# How a three-helix minibinder meets a VRR-NUC domain

The binder in this walk-through covers a mostly greasy surface, where strands and helices of the target expose leucine, phenylalanine and methionine side chains. Loops at its edge add polar backbone groups and a serine. The target is the VRR-NUC domain-containing protein from Burkholderia; VRR-NUC domains belong to a family of nucleases. The binder is a 63-residue minibinder. Every structure and every binding outcome described here was computed, and none was measured in a laboratory.

Target sequence: MKKLSTLEHEIEDRLVLGLARAGHLCLKFISPGFPGVPDRIVLTADGRVFFIECKAPNMPLRRTQPAVLGLLRKMGHRVEVIDTFAQVEQILAEVCA

Starting design: MSEEVQKLISKPISEFLKQMLKNPSEELIKAFKEFLKKLAKNWDEESMKKASEDFKKKIKKKS

The predicted pose of the binder on its target:
């Protein structure tokens, strides 16, 4: 049986690899003292920026504070919370269009 | 992209978000949007380092 942290890592890895193959930059958000930030900052080849939080399936948003993600969205930034491989494929299809 | 550069980008964003949760500021929002625009424009590590340092200075002035 896979641990939830292992599955979350696999979802994130597929996202990162797919974005890189499409020519985008997926940066890790490294913030050890502030756990409410998203996991990734995506810079698209056409100059857009958006944020992605990867979660294990069925896990609540308790580890990512809703206030932080809400603040980014209120400022007009796209923030995606994903917990399935199907959602990864949806994002890859959208940014490759 | 090196882990060092990713940390240089991440730390000022984290500090910005922490400050915004305490004391919302339209000037900090403007600075953050300019920072993100610079990051998206030039992907070389030197440009990203410079953009991060410029943004960090603006956060410090506000705090």
């Amino acid at each position: 049986m896979k641990k939830l942290s292992t599955l979350e890592h696999e979802i994130e890895d597929r996202l990162v690899l797919g974005l890189a193959r499409a020519g985008h930059l997926c940066l890790k958000f490294i913030s050890p003292g502030f756990p409410g930030v998203p996991d990734r900052i995506v810079l698209t080849a056409d100059g857009r920026v958006f944020f992605i939080e990867c979660k294990a399936p069925n896990m609540p948003l308790r580890r990512t504070q809703p206030a932080v993600l809400g603040l980014l969205r209120k400022m007009g930034h796209r923030v995606e919370v994903i917990d399935t491989f199907a959602q990864v494929e949806q994002i890859l299809a959208e940014v490759c269009a | 992209m090196s882990e060092e550069v990713q940390k240089l980008i991440s730390k000022p964003i984290s500090e910005f978000l922490k400050q915004m949760l305490k004391n919302p500021s339209e000037e900090l929002i403007k600075a953050f949007k300019e920072f993100l625009k610079k990051l998206a424009k030039n992907w070389d590590e030197e440009s990203m380092k410079k953009a991060s340092e410029d943004f960090k200075k603006k956060i410090k002035k506000k705090s």

In the starting design, helix 1 of the binder ran past the target's loop residues F29, I30, S31 and F34 and on to L71, L72 and M75 in its helices. Helix 2 covered V49 and F51 on the strands and also reached M75. The binder's W43, in the loop after helix 2, sat near L25 and L43 of the target. Each mutant below was built on the working design, meaning the best predicted binder up to that point.

## Around M75 and the loop at position 43

The first mutant combined F16→M and W43→M. On the binder, F16 in helix 1 packed against the target's M75, while W43 lay across H24, L25, L43, T44 and A45. Computed against the working design, the pair was positive for predicted binding, and both mutations were carried forward. M16 kept M75, and M43 kept only L25 and L43. Perhaps flexible methionine settled against these greasy residues more easily than a rigid aromatic ring, though the two changes were not separated.

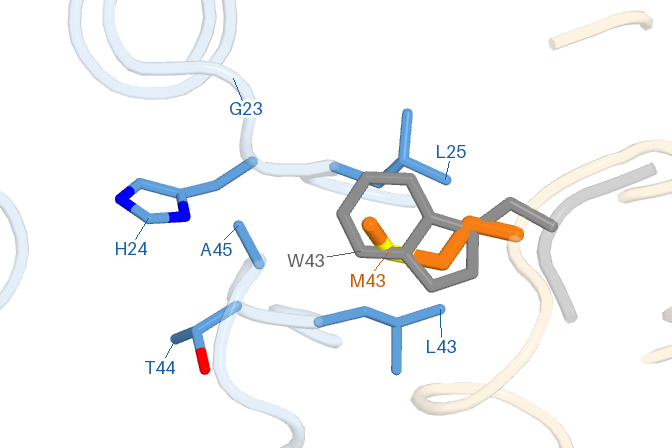
Close-up of W43→M, with the old side chain in gray, the new one in orange and target residues G23, H24, L25, L43, T44 and A45 in blue. Only one of the repeated predictions is pictured each time, with dashes for its possible hydrogen bonds; the text counts only contacts that most of the models share.

The second mutant carried Q6→E, E15→M and I29→A. Binder residue Q6 packed on L27 and hydrogen-bonded to the backbone of K28; E15 had no steady contact with the target; I29, in helix 2, packed on M75. Scored against the target, this variant showed a predicted gain in affinity, and all three mutations were kept. E6 held the hydrogen bond and now also packed on K28, and A29 still met M75. The negative charge of E6 beside the positive K28 may have helped, but no variant isolated it.

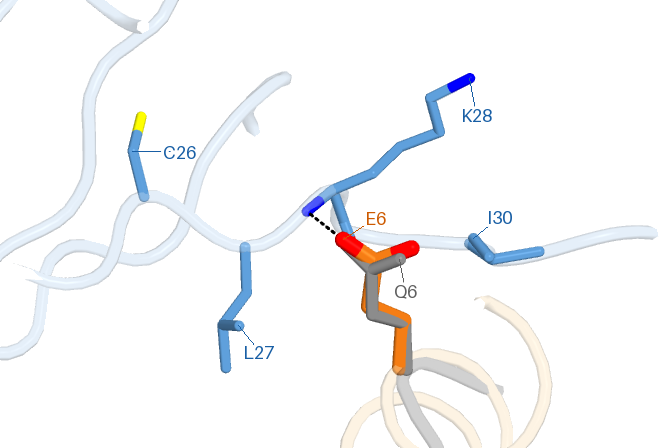
Close-up of Q6→E near target residues C26, L27, K28 and I30.

The third mutant joined M16→R, L36→F and M43→D. In the working design, M16 touched M75, L36 packed on V49, F51 and H77, and M43 met L25, L43 and T44. After these changes, the binder was predicted to hold on to the target far more loosely than the working design did, so none was kept. The model could not place this variant reliably, which leaves no new contacts to read. One plausible reason is that R16 and D43 put charges against greasy target residues.

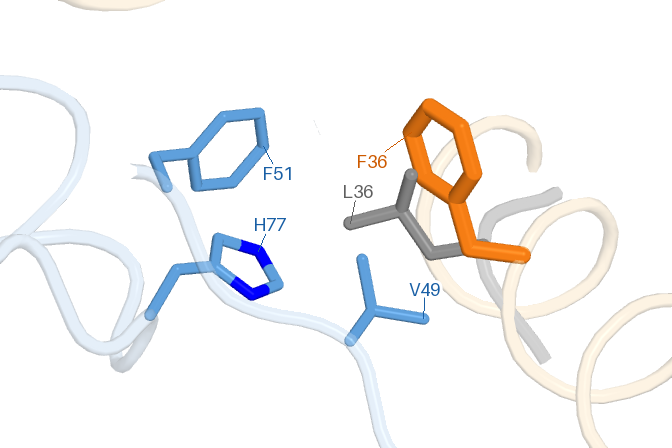
Close-up of L36→F, laid onto the earlier design's pose, near target residues V49, F51 and H77.

## S31, G47 and the helix faces beside them

The fourth mutant brought together S14→V, L21→M and A40→K. On the binder, S14 hydrogen-bonded to the target's S31, L21 packed on F34 and L71, and A40 lay against G47. As a variant of the working design, it was predicted to be a far weaker binder of the target, and it was set aside. V14 packed on S31 and F34 without the hydrogen bond, and M21 lost L71. K40 gained a hydrogen bond to the backbone of G47 and touched R48 and V49. The positive charge of K40 beside R48 may have been costly, although any of the three could have contributed.

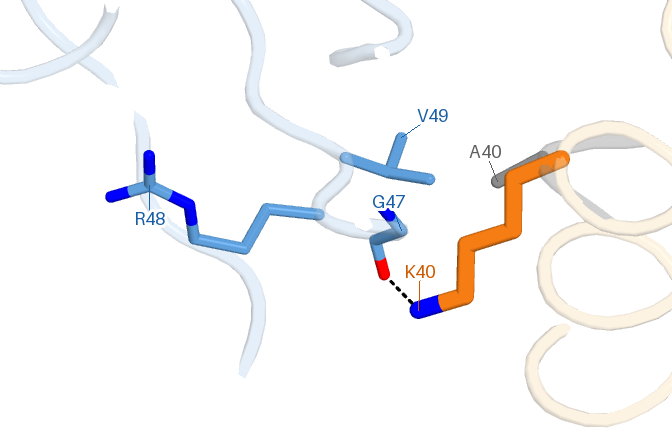
Close-up of A40→K near target residues G47, R48 and V49.

The fifth mutant paired K7→R with K11→E, both in helix 1. K7 packed on the target's I30, and K11 made no steady contact. Computed against the working design, the pair was flat for predicted binding, and the working design stayed as it was. R7 still packed on I30, and E11 still touched nothing steadily. Arginine keeps lysine's positive charge and long reach, which probably explains why so little changed.

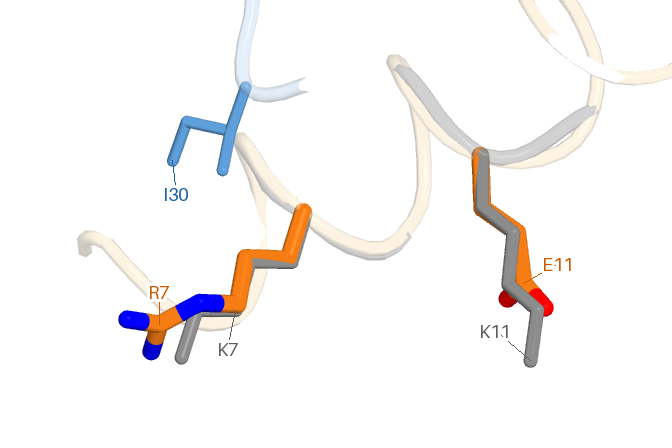
Close-up of K7→R and K11→E near target residue I30.

The sixth mutant changed I13→A, K18→Y and L39→H. Binder residue I13 packed on F29, K18 on F34, and L39, in helix 2, on L43. Scored against the target, this variant showed a large predicted loss in affinity, and it was not adopted. No dependable pose came out of the model, so the new contacts are unknown. Alanine and histidine probably gave F29 and L43 less greasy surface to rest on, but the share owed to each mutation, K18→Y included, cannot be told.

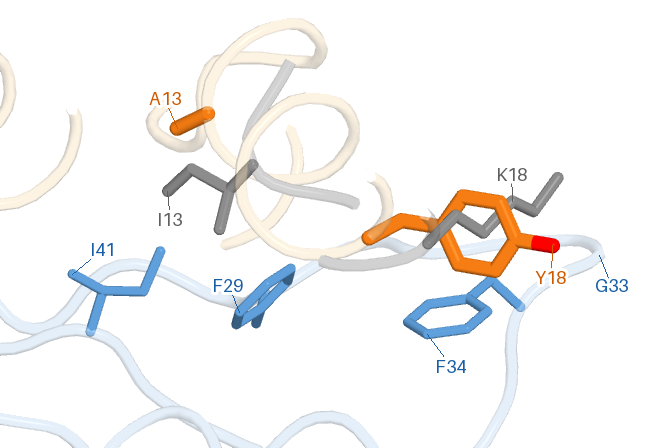
Close-up of I13→A and K18→Y, laid onto the earlier design's pose, near target residues F29, G33, F34 and I41.

## L27, F29 and the strand beside them

The seventh mutant held I9→V, in helix 1, and K61→E, in helix 3. I9 had only slight contact with L27 and I41 of the target, and K61 had no steady contact. After these changes, the binder was predicted to hold on to the target more tightly than the working design did, and both were carried forward. V9 now packed on L27, and S14 picked up packing on F34, while E61 remained clear of the target. The smaller valine may simply have fitted better beside L27, though K61→E could also have played a part.

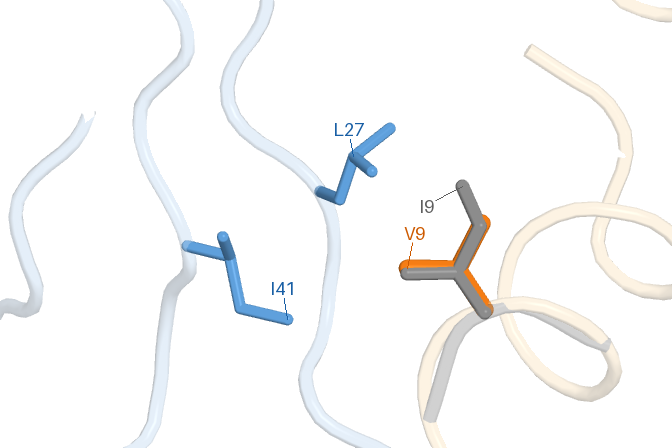
Close-up of I9→V near target residues L27 and I41.

The eighth mutant combined S10→L and I13→F. S10 hydrogen-bonded to the backbone of K28 and I30 and packed on F29 and I30, while I13 packed on F29. As a variant of the working design, it was predicted to be a far weaker binder of the target, and neither mutation was kept. The variant had no trustworthy pose. Leucine cannot make the side-chain hydrogen bonds that serine made, which is a likely cause, but the larger F13 may have added to the damage.

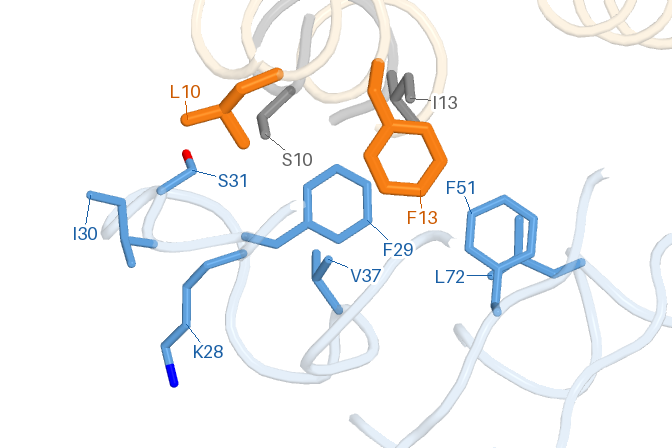
Close-up of S10→L and I13→F near target residues K28, F29, I30, S31, V37, F51 and L72.

The ninth mutant contained V9→R, L36→R and M48→E. On the binder, V9 packed on L27, L36 on V49, F51 and H77, and M48, in helix 3, on L43. Computed against the working design, the set was strongly negative for predicted binding, and it was dropped. Its placement on the target was too uncertain to give contacts. All three mutations set a charge where a greasy side chain had faced mostly greasy target residues, and that mismatch is the probable reason.

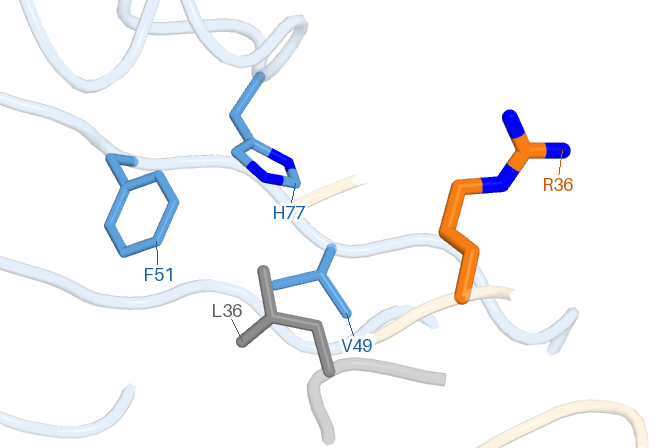
Close-up of L36→R, laid onto the earlier design's pose, near target residues V49, F51 and H77.

## Helix 2 over V49 and F51, with its neighbors

The tenth mutant paired K7→R with L36→F. K7 packed on I30, and L36 covered V49, F51 and H77. Scored against the target, this variant showed a large predicted loss in affinity, and the working design was left alone. Both new residues kept their predecessors' partners, but S14 lost its packing on F34 and A29 its packing on M75. Since K7→R had been tolerated alongside K11→E, suspicion falls on L36→F, whose bulkier ring may have shifted the helices slightly.

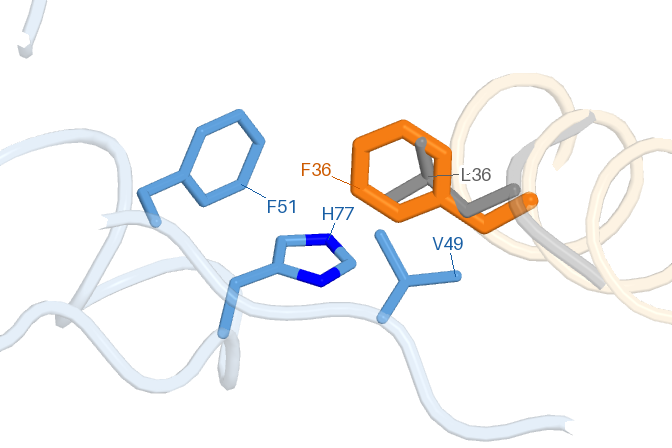
Close-up of L36→F near target residues V49, F51 and H77.

The eleventh mutant carried K7→R, L28→K and M48→L. K7 packed on I30 and M48 on L43, while L28, in helix 2, had no steady contact with the target. After these changes, the binder was predicted to hold on far more loosely than the working design did, and none was adopted. The model gave no reliable pose, so the contacts cannot explain the drop. L28→K and M48→L were not tested apart, and either could be responsible.

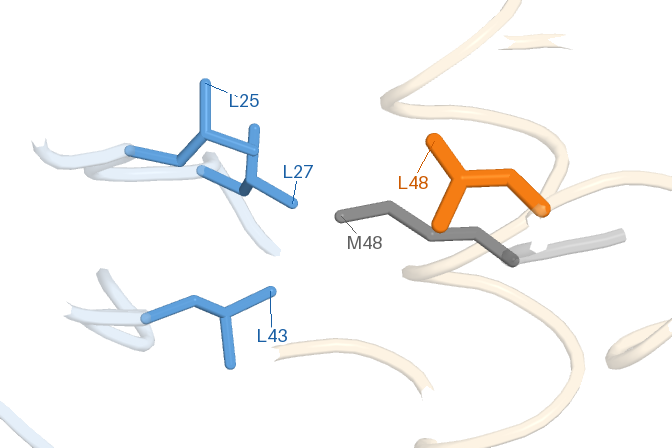
Close-up of M48→L near target residues L25, L27 and L43.

The twelfth mutant joined L17→A, F32→L and L39→Y. L17 packed on F34, L71 and L72; F32 on L72, M75 and H77; and L39 on L43. As a variant of the working design, it was predicted to be a much weaker binder of the target, and it was rejected. Again the pose was not dependable. Trimming L17 to alanine probably left a gap against the target's helices, though the other two changes may have hurt as well.

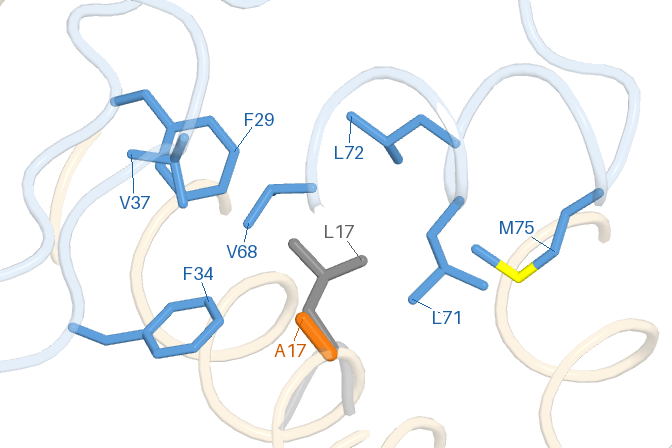
Close-up of L17→A, laid onto the earlier design's pose, near target residues F29, F34, V37, V68, L71, L72 and M75.

## The S31 and F34 loop and the edge near L71

The thirteenth mutant combined S14→K and L39→M. S14 hydrogen-bonded to S31 and packed on F34, and L39 packed on L43. Computed against the working design, the pair was negative for predicted binding, and it was not kept. K14 still packed on S31 and F34 but hydrogen-bonded to the backbone of P32 instead of to S31. M39 stayed on L43, while M48 lost it. Losing the S31 hydrogen bond may have mattered, but these modest shifts do not settle the question.

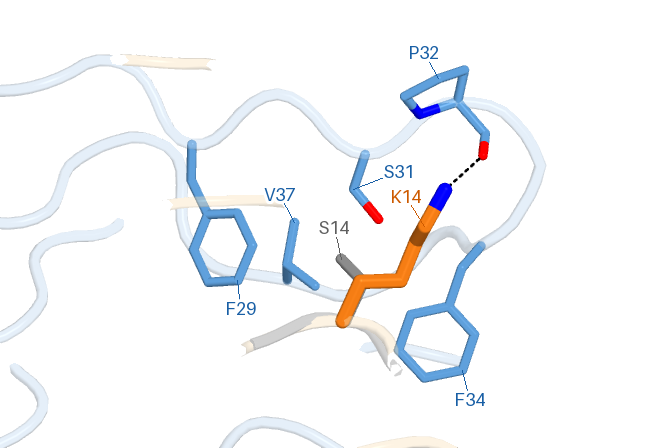
Close-up of S14→K near target residues F29, S31, P32, F34 and V37.

The fourteenth mutant held K7→A and S10→Y. K7 packed on I30, and S10 hydrogen-bonded to the backbone of K28 and I30 while packing on F29 and I30. Scored against the target, this variant showed a large predicted loss in affinity, and it was set aside. No firm pose was available. Tyrosine is far larger than serine, so it probably could not fit so closely against this loop, though the loss of K7 may also have counted.

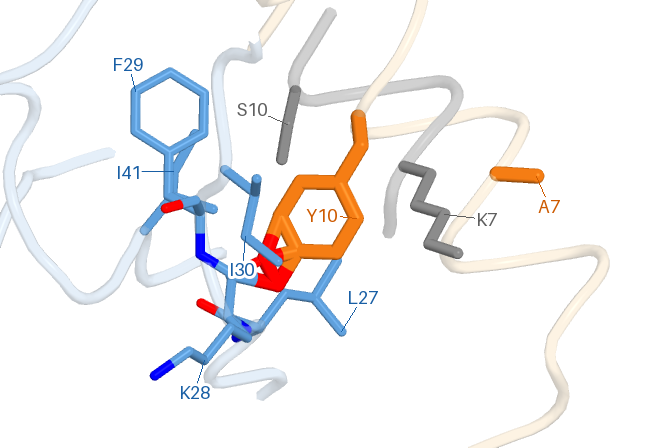
Close-up of S10→Y and K7→A near target residues L27, K28, F29, I30 and I41.

The fifteenth mutant contained L21→E and M43→P. L21 packed on F34 and L71, and M43 on L25, L43 and T44. After these changes, the binder was predicted to hold on to the target about as tightly as the working design did, and the working design was retained. E21 kept F34 but lost L71, P43 only grazed L25, and M48 let go of L43. The contacts do not explain why so much lost packing cost so little.

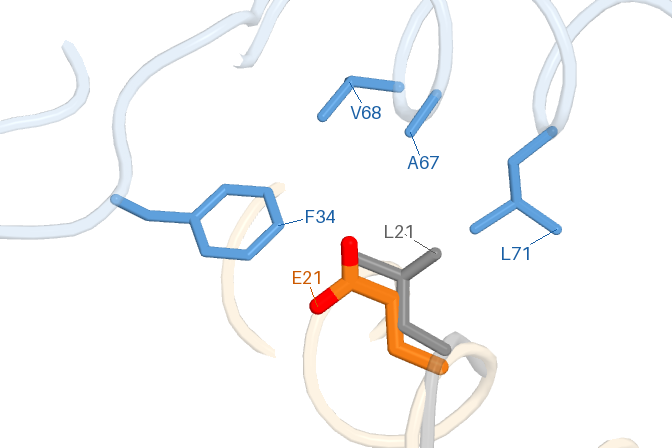
Close-up of L21→E near target residues F34, A67, V68 and L71.

## F29, L71 and the loop position beside L25

The sixteenth mutant brought together K7→Y, I13→V and M43→H. K7 packed on I30, I13 on F29, and M43 on L25, L43 and T44. As a variant of the working design, it was predicted to be a weaker binder of the target, and it was not carried forward. Y7 and V13 kept their partners, and H43 gained a hydrogen bond to the backbone of T44, but S14 lost F34. Valine is smaller than isoleucine and may have filled the space by F29 less well; the other two changes remain possible causes.

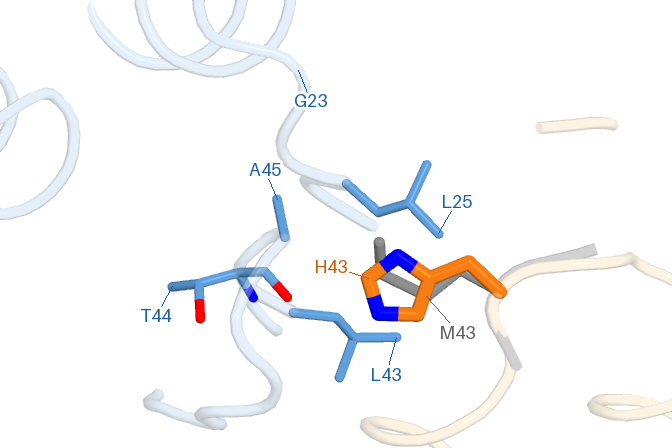
Close-up of M43→H near target residues G23, L25, L43, T44 and A45.

The seventeenth mutant paired E6→Q with I13→W. E6 packed on L27 and K28 and hydrogen-bonded to the backbone of K28, and I13 packed on F29. Computed against the working design, the pair was strongly negative for predicted binding, and it was dropped. Q6 kept only the hydrogen bond. W13 reached V37, P38, F51 and L72 as well as F29, yet V9 lost L27 and S10 lost its hydrogen bond to K28. The bulk of tryptophan probably pushed its neighbors out of place.

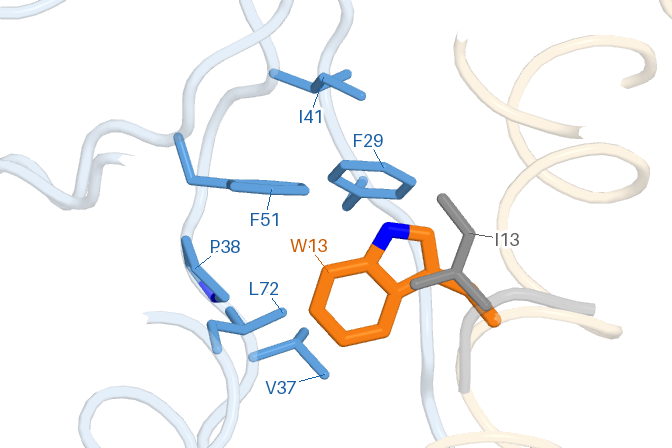
Close-up of I13→W near target residues F29, V37, P38, I41, F51 and L72.

The eighteenth mutant joined M20→F and M43→L. M20 packed on L71 and M75, and M43 on L25, L43 and T44. Scored against the target, this variant showed a large predicted loss in affinity, and neither mutation was kept. The model found no dependable pose. The stiff ring of F20 may have fitted poorly between L71 and M75, but M43→L was not tested alone.

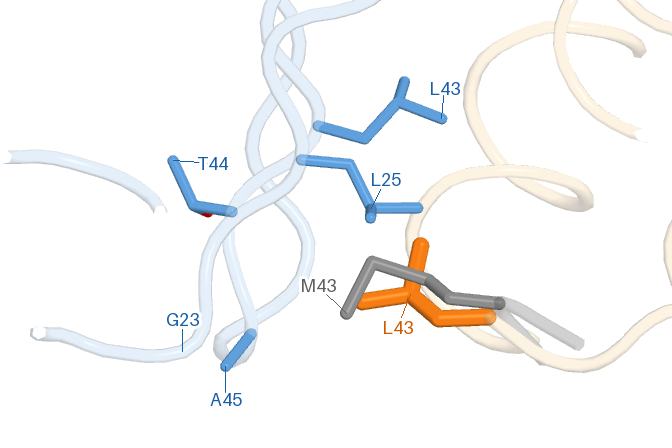
Close-up of M43→L near target residues G23, L25, L43, T44 and A45.

## What this surface wants from a binder

The seventh mutant remained the best design, and it was predicted to bind far better than the starting design. It differs from the start by Q6→E, I9→V, E15→M, F16→M, I29→A, W43→M and K61→E.

Final design: MSEEVEKLVSKPISMMLKQMLKNPSEELAKAFKEFLKKLAKNMDEESMKKASEDFKKKIKEKS

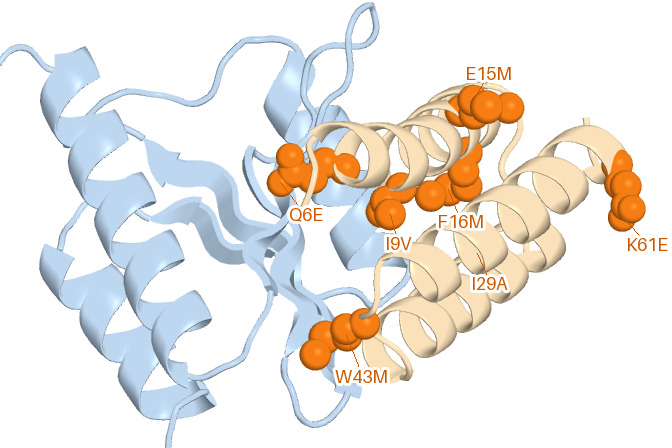
The whole final complex, with the target in pale blue, the binder in pale orange and the side chains that differ from the start as orange spheres.

The predictions favor a binder that keeps its greasy core while respecting a few polar spots. On helix 1, I13 against F29 appears to need a mid-sized aliphatic side chain: alanine, valine, phenylalanine and tryptophan all appeared in weaker mutants, though always with other changes. L17 and M20 serve the L71 and L72 region, where greasy side chains that fill the space without crowding it look safest. On helix 2, L36 over V49 and F51 is best left as leucine, since phenylalanine and arginine both came with large predicted losses. L39 and M48, which share L43, also fared best unchanged.

S10 and S14 call for small side chains that can hydrogen-bond to the loop from K28 to S31, and every replacement tried there accompanied a predicted loss. Position 6 suits a polar residue near K28, with glutamate in the best design. Position 7 tolerated arginine in one pairing. Position 21 accepted glutamate, and position 43 accepted proline, in the same mutant, so both may be more forgiving, although other changes there came with losses. Above all, the predictions advise against charges facing L27, V49, F51 and L43, and against bulky rings where a compact side chain already fits.